# Fitting a minibinder to ribosome silencing factor

The binder covered a mixed surface on its target, ribosome silencing factor from Planctomycetota. Strands presented aromatic and aliphatic side chains, a neighbouring helical stretch mixed small, nonpolar and charged residues, and loops added further charges.

Target sequence: MPTMQQVSEIVDKVRTRLKDAESDGVYLKVVDERLDDDWLYIVVAPTRPGVRASDHARLMSRVERELRQQGDDKVLLVPAIED

Starting design, a 94-residue minibinder: RRRARIFRWAFRRLMRLIIEFFLDEAPEFPELIRLLRRVLDRFERGEDPEPEFRKVFERVRRKGGFDDELVEVFQYLIRKLRLLYRRIRRRARR

Binder helix 1 ran from target Y41 and V78, past P79, to A53 and S54. Helix 4 reached from target R58 and E64 to W39 and D37. Every structure and every verdict on binding here came from computation, not measurement.

Each round made substitutions in the baseline, the best design up to that point. Residues belong to the binder unless marked as the target's.

## Round 1: R16->K

The R16->K variant was predicted to bind the target about as well as the starting design, which remained the baseline. On helix 1, arginine had formed a salt bridge with target D83, whereas the shorter lysine only grazed it. That ion pair therefore seemed dispensable.

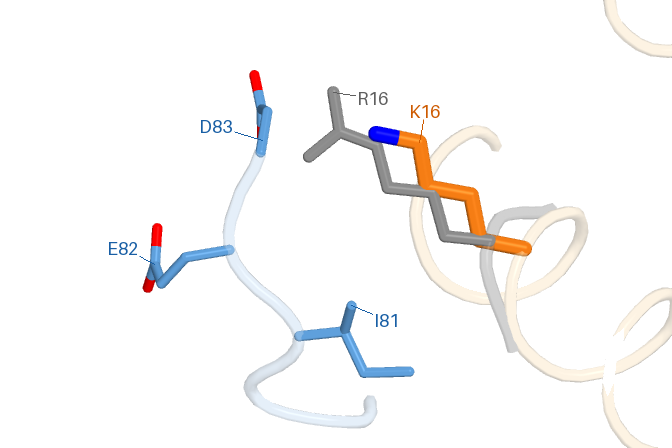
R16->K beside target I81, E82 and D83, with the old side chain gray, the new one orange and target residues blue. These views use one predicted model apiece and draw its polar contacts as dashes; the discussion ignores those that don't recur across predictions.

## Round 2: L14->A + L17->Y

With L14->A + L17->Y in place, the target was predicted to be engaged less well than by the baseline, so both were dropped. These helix 1 leucines had shared target P79, and L17 also met target A53, H56, A57, M60 and I81. The variant could not be placed reliably. Lost packing at 14 or crowding at 17 could have been responsible.

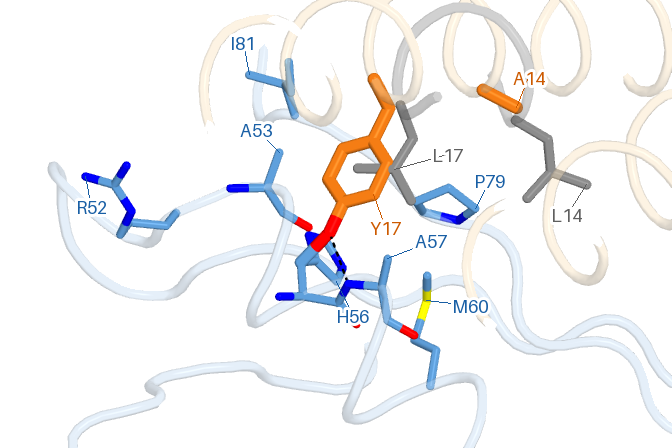
L14->A + L17->Y near target A53, H56, A57, M60, P79 and I81.

## Round 3: E25->R

Our model suggested that E25->R did not appreciably affect recognition, and the baseline stood. The helix 1 glutamate had paired with target R52 and R58 and hydrogen-bonded to target S54. Arginine still lay against that serine but brought positive charge near target R58. Tolerance of this reversal implied that the salt bridges contributed little.

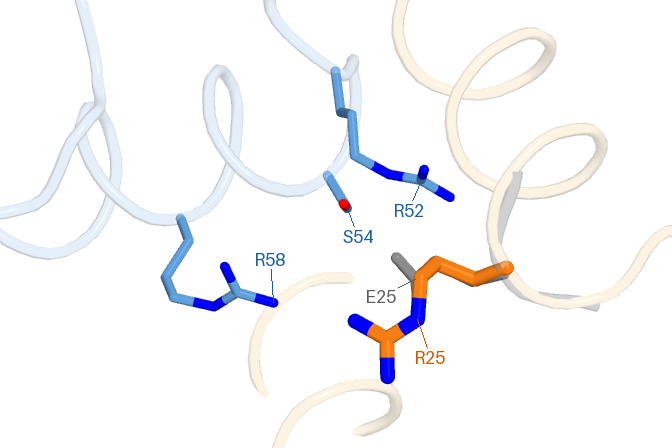
E25->R with target R52, S54 and R58.

## Round 4: A10->G

Under A10->G, interaction with the target was predicted to be disfavoured, and alanine stayed. Its methyl group had rested on target V78, which glycine hardly reached. Removing that nonpolar contact probably hurt, and glycine's flexibility may also have loosened helix 1.

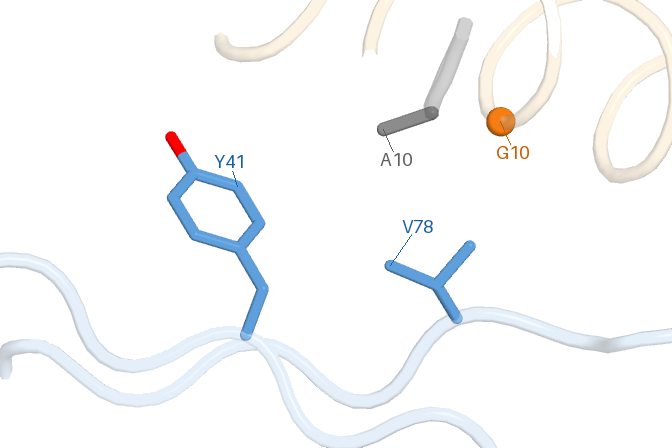
A10->G opposite target Y41 and V78.

## Round 5: D24->Y

Predicted binding after D24->Y was about the same, leaving the baseline unchanged. Aspartate on helix 1 had hydrogen-bonded to the backbone of target A53, while tyrosine found no lasting partner. Neighbouring E25 picked up backbone hydrogen bonds to target A53 and S54, perhaps compensating.

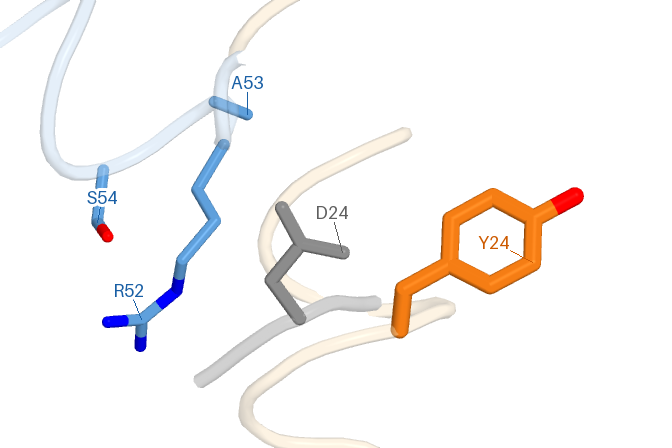
D24->Y near target R52, A53 and S54.

## Round 6: F7->L

The F7->L variant was predicted to bind the target better and became the baseline. Both side chains leaned on target Y41 from helix 1, and elsewhere L17 lost touch with target I81. Leucine may have fitted more comfortably against the tyrosine ring, but the contacts did not explain the gain.

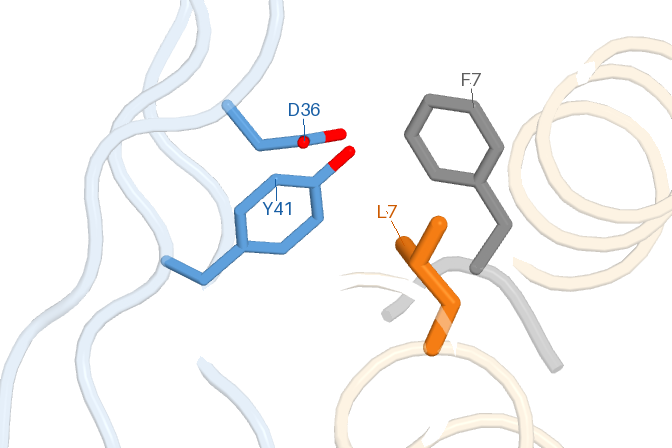
F7->L beside target D36 and Y41.

## Round 7: V73->K + R87->Y

With V73->K + R87->Y in place, modelled engagement was far worse than the baseline's, and the pair was discarded. On helix 4, V73 had sat against target A57 and R58, while R87 lay on target W39 and hydrogen-bonded to target Y41. No dependable arrangement of the complex emerged. Repulsion between the new lysine and target R58 was one possible cause, and losing arginine near the target's acidic D36 and D37 was another.

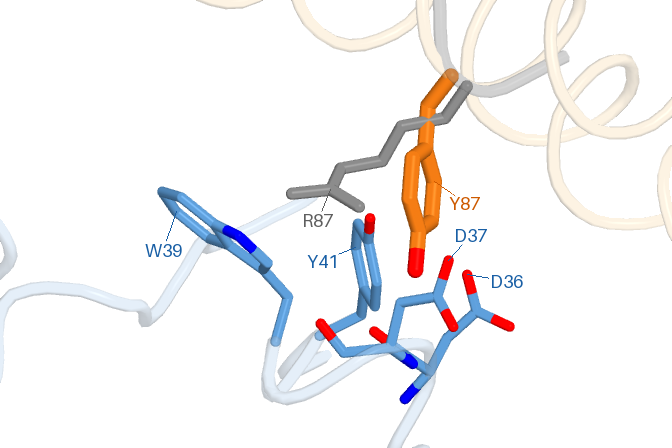
R87->Y, with the variant laid onto the earlier design's pose, near target D36, D37, W39 and Y41.

## Round 8: R3->I + Y76->F

Our model suggested that R3->I + Y76->F hindered recognition, so neither was kept. Isoleucine on helix 1 made fuller contact with target D36 but removed a positive charge beside it. On helix 4, phenylalanine stayed against target S61 and E64, yet lost tyrosine's hydrogen bond to that glutamate and its contact with target M60. The missing hydroxyl was a plausible cause, though not tested alone.

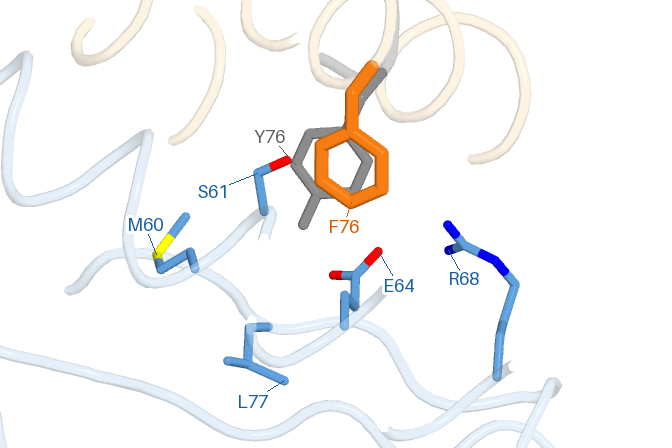
Y76->F with target M60, S61 and E64.

## Round 9: R13->Q

Under R13->Q, interaction was predicted to be favoured, and the substitution joined F7->L in the baseline. Arginine on helix 1 had lain across target P79 and I81. Glutamine kept the proline contact and hydrogen-bonded to the backbone of target I81, a residue that binder L17 now touched again. A shorter, neutral amide apparently suited this stretch of backbone.

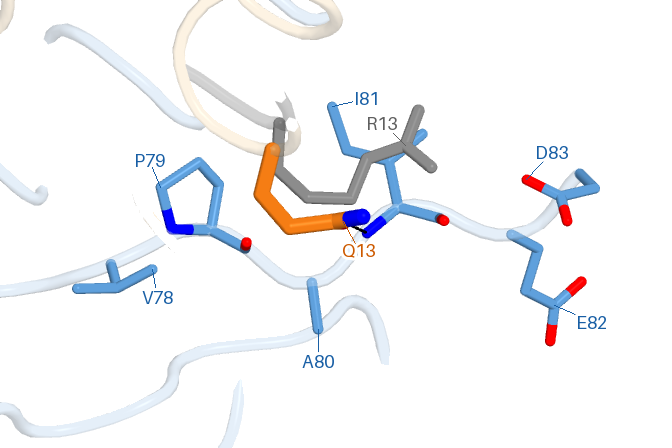
R13->Q along target P79, A80 and I81.

## Round 10: F21->E + K80->H

Computed binding after F21->E + K80->H was much weaker, and the baseline was retained. On helix 1, glutamate kept phenylalanine's contact with target S54 but not with target A53. On helix 4, histidine replaced lysine's salt bridge to target E64 with a hydrogen bond and no longer bonded to the backbone of target L77. Either the lost aromatic surface or the shorter, mostly neutral histidine could have been costly.

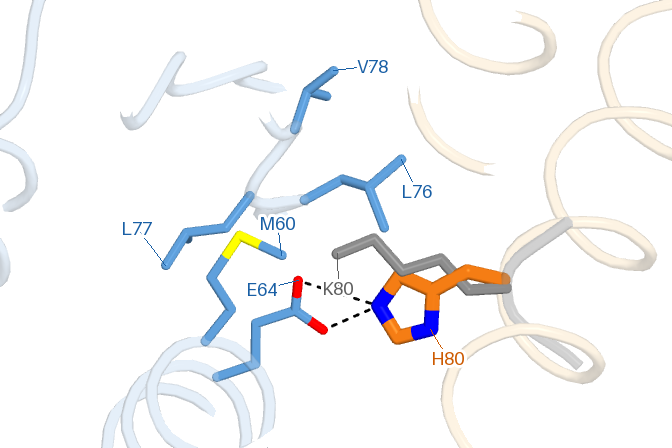
K80->H near target E64, L76 and L77.

## Round 11: L70->N + L84->N

The L70->N + L84->N variant was expected to bind about as well as the baseline and was not adopted. On helix 4, L70 had brushed target R58 and L84 had rested on target L76. The asparagines hydrogen-bonded to target R58 and Y41, respectively. These bonds may simply have offset the lost nonpolar contact.

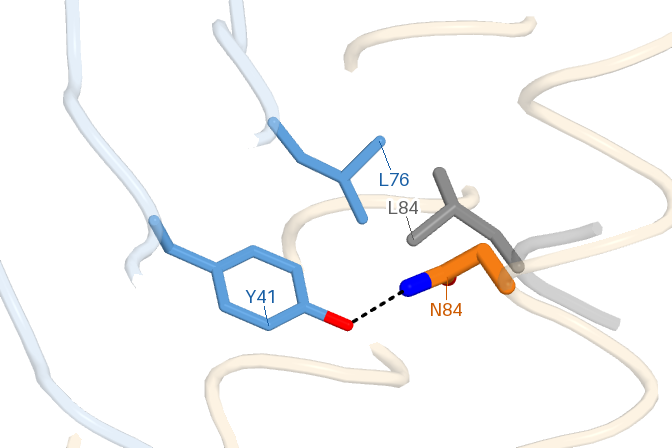
L84->N with target Y41 and L76.

## Round 12: R94->H

With R94->H in place, the target was engaged about as well in the prediction, so the baseline stayed. Neither side chain at this terminal loop position held a persistent contact with the target, which probably accounted for the indifference.

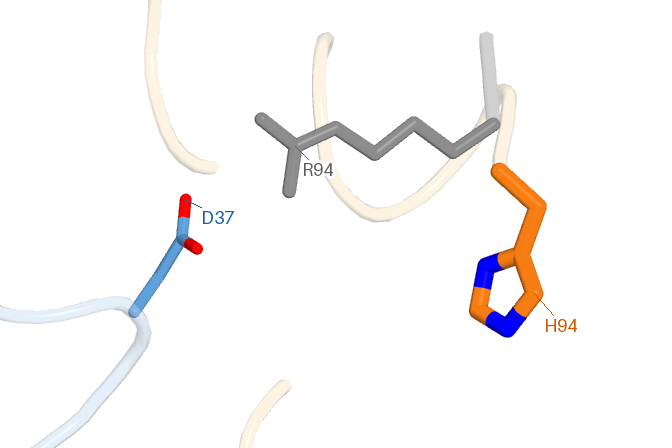
R94->H shown with target D37.

## Round 13: A10->Y + D24->E

Our model suggested that A10->Y + D24->E enhanced recognition, and both helix 1 substitutions entered the baseline. Alanine had reached only target V78, whereas tyrosine also covered target Y41 and V43. Aspartate had by now only skimmed the surface. The longer glutamate formed a salt bridge with target R52 and hydrogen bonds to target S54 and the backbone of target A53 and S54. Both changes looked useful, but this round could not divide the credit.

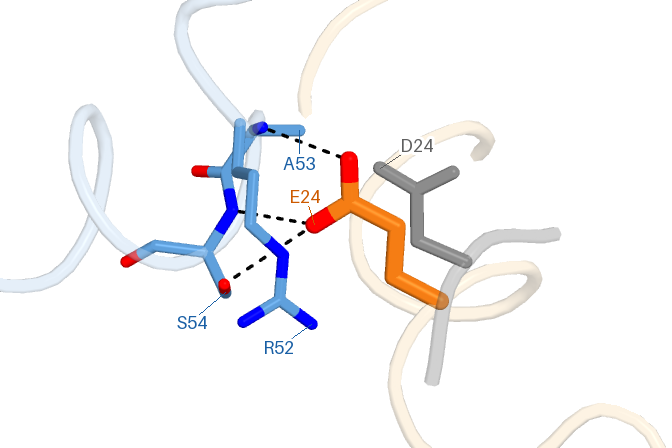
D24->E beside target R52, A53 and S54.

## Round 14: E20->R + L83->I

Under E20->R + L83->I, predicted interaction was essentially unaffected, and neither was carried forward. On helix 1, E20 had scarcely met target A53, while arginine reached target I81 and hydrogen-bonded to the backbone of target E82. On helix 4, isoleucine kept leucine's contact with target W39 but lost target L76. The effects either cancelled or were both small.

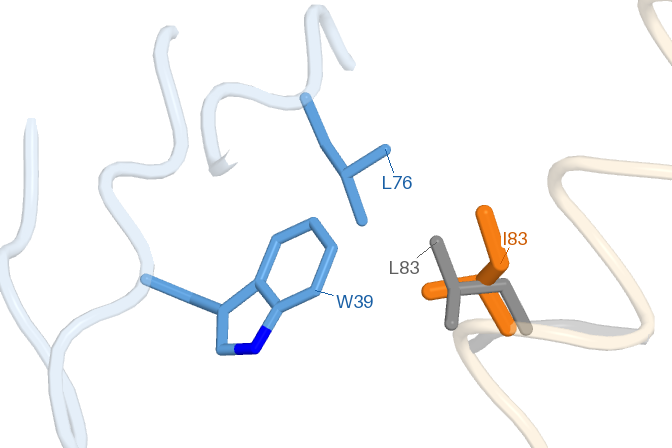
L83->I near target W39 and L76.

## Round 15: L77->M

Modelled binding after L77->M was about the same, so leucine remained. It had pressed against target A57 from helix 4, and the more flexible methionine made only glancing contact. Close packing here appeared to be of minor importance.

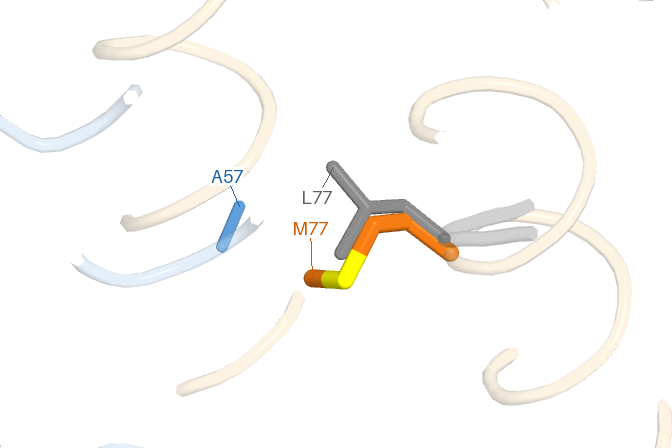
L77->M opposite target A57.

## Round 16: K80->Y

The K80->Y variant was predicted to bind worse than the baseline and was set aside. Tyrosine still touched target L76 and hydrogen-bonded to target E64 and the backbone of target V75. However, lysine's salt bridge to target E64 and bond to the backbone of target L77 disappeared, as did binder Y76's hydrogen bond to that glutamate. Consistent with round 10, this site seemed to prefer a flexible, positive side chain.

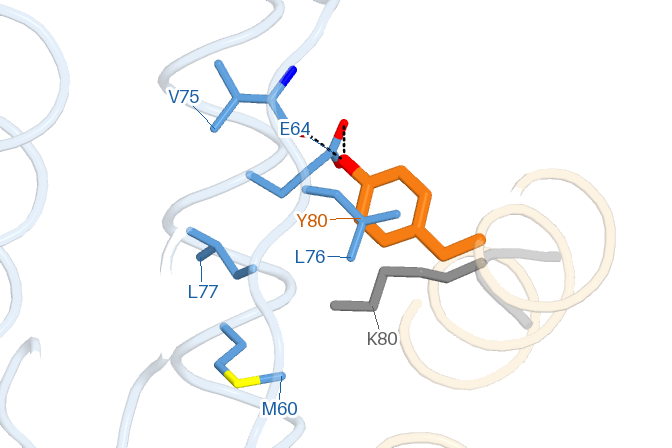
K80->Y with target E64, V75, L76 and L77.

## Round 17: L83->I

With L83->I alone in place, computed engagement roughly matched the baseline, which was kept. Contact with target W39 again survived while that with target L76 went. The latter thus looked expendable, which suggested that E20->R had also done little in round 14.

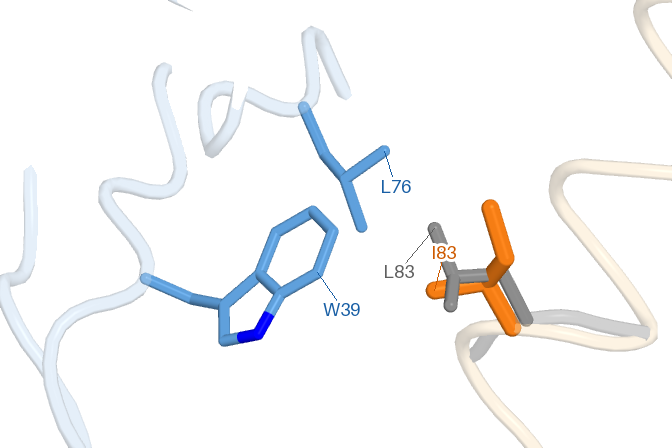
L83->I beside target W39 and L76.

## Round 18: L14->I + E24->D

Our model suggested that L14->I + E24->D left recognition much as it was, and the baseline held. Isoleucine preserved the contact with target P79, but the shorter aspartate gave up glutamate's polar network with target R52, A53 and S54. Unless isoleucine compensated, that network mattered less than it appeared to, pointing tentatively to Y10 as the main contributor in round 13.

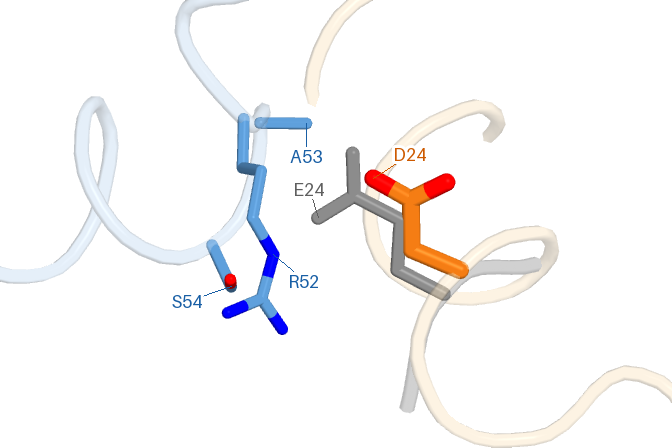
E24->D near target R52, A53 and S54.

## Round 19: Y10->L + L17->K

Predicted binding after Y10->L + L17->K was far weaker, and both were rejected. Leucine at 10 retained target Y41 and V78 but lost target V43. Lysine at 17 lost target A57 and I81 and brought a charge into a largely nonpolar site. The cost of stripping water from that charge was a likely factor, though reduced coverage of the strands could also have contributed.

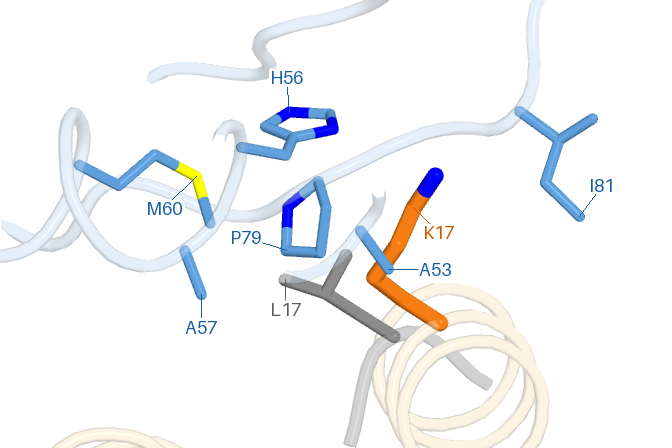
L17->K among target A53, H56, A57, M60, P79 and I81.

## The final design

The best design overall arose in round 13 and carried F7->L + A10->Y + R13->Q + D24->E. It was predicted to bind far better than the start, with a confidently modelled interface.

Final sequence: RRRARILRWYFRQLMRLIIEFFLEEAPEFPELIRLLRRVLDRFERGEDPEPEFRKVFERVRRKGGFDDELVEVFQYLIRKLRLLYRRIRRRARR

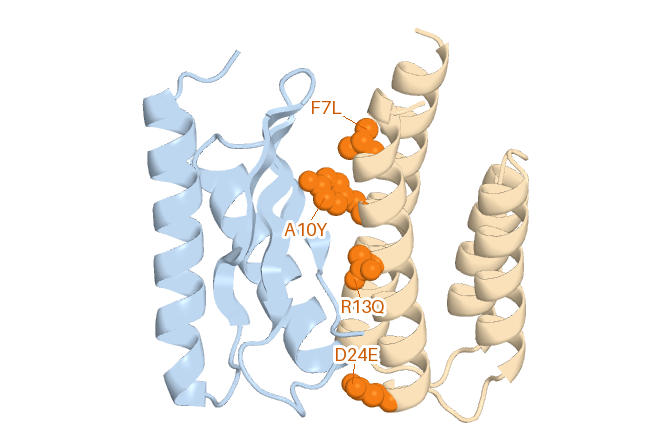
The final complex, with the target pale blue, the binder pale orange and side chains that differ from the start as orange spheres.

## What this target wanted from a binder

Along helix 1, the predictions favoured leucine at 7 against target Y41 and glutamine at 13 against the backbone of target I81, each supported by a single substitution. Paired substitutions pointed, less directly, to tyrosine at 10 over the strands, an aliphatic residue at 14, leucine at 17 between target A57 and P79, and phenylalanine at 21.

On helix 4, the clearest preference was for lysine at 80, linking target E64 with the backbone of target L77. V73, Y76 and R87 also seemed worth keeping, although none was changed alone. Positions 16, 20, 24, 25, 70, 77, 83, 84 and 94 tolerated change, sometimes despite losing salt bridges.

The predictions argued against glycine at 10 and a ring in place of K80 and, more tentatively, against bulk or charge at 17, charge at 21 or 73, and removal of the Y76 hydroxyl. Overall, they favoured a well-fitted nonpolar centre supported by polar side chains that reached target E64 and the target's backbone.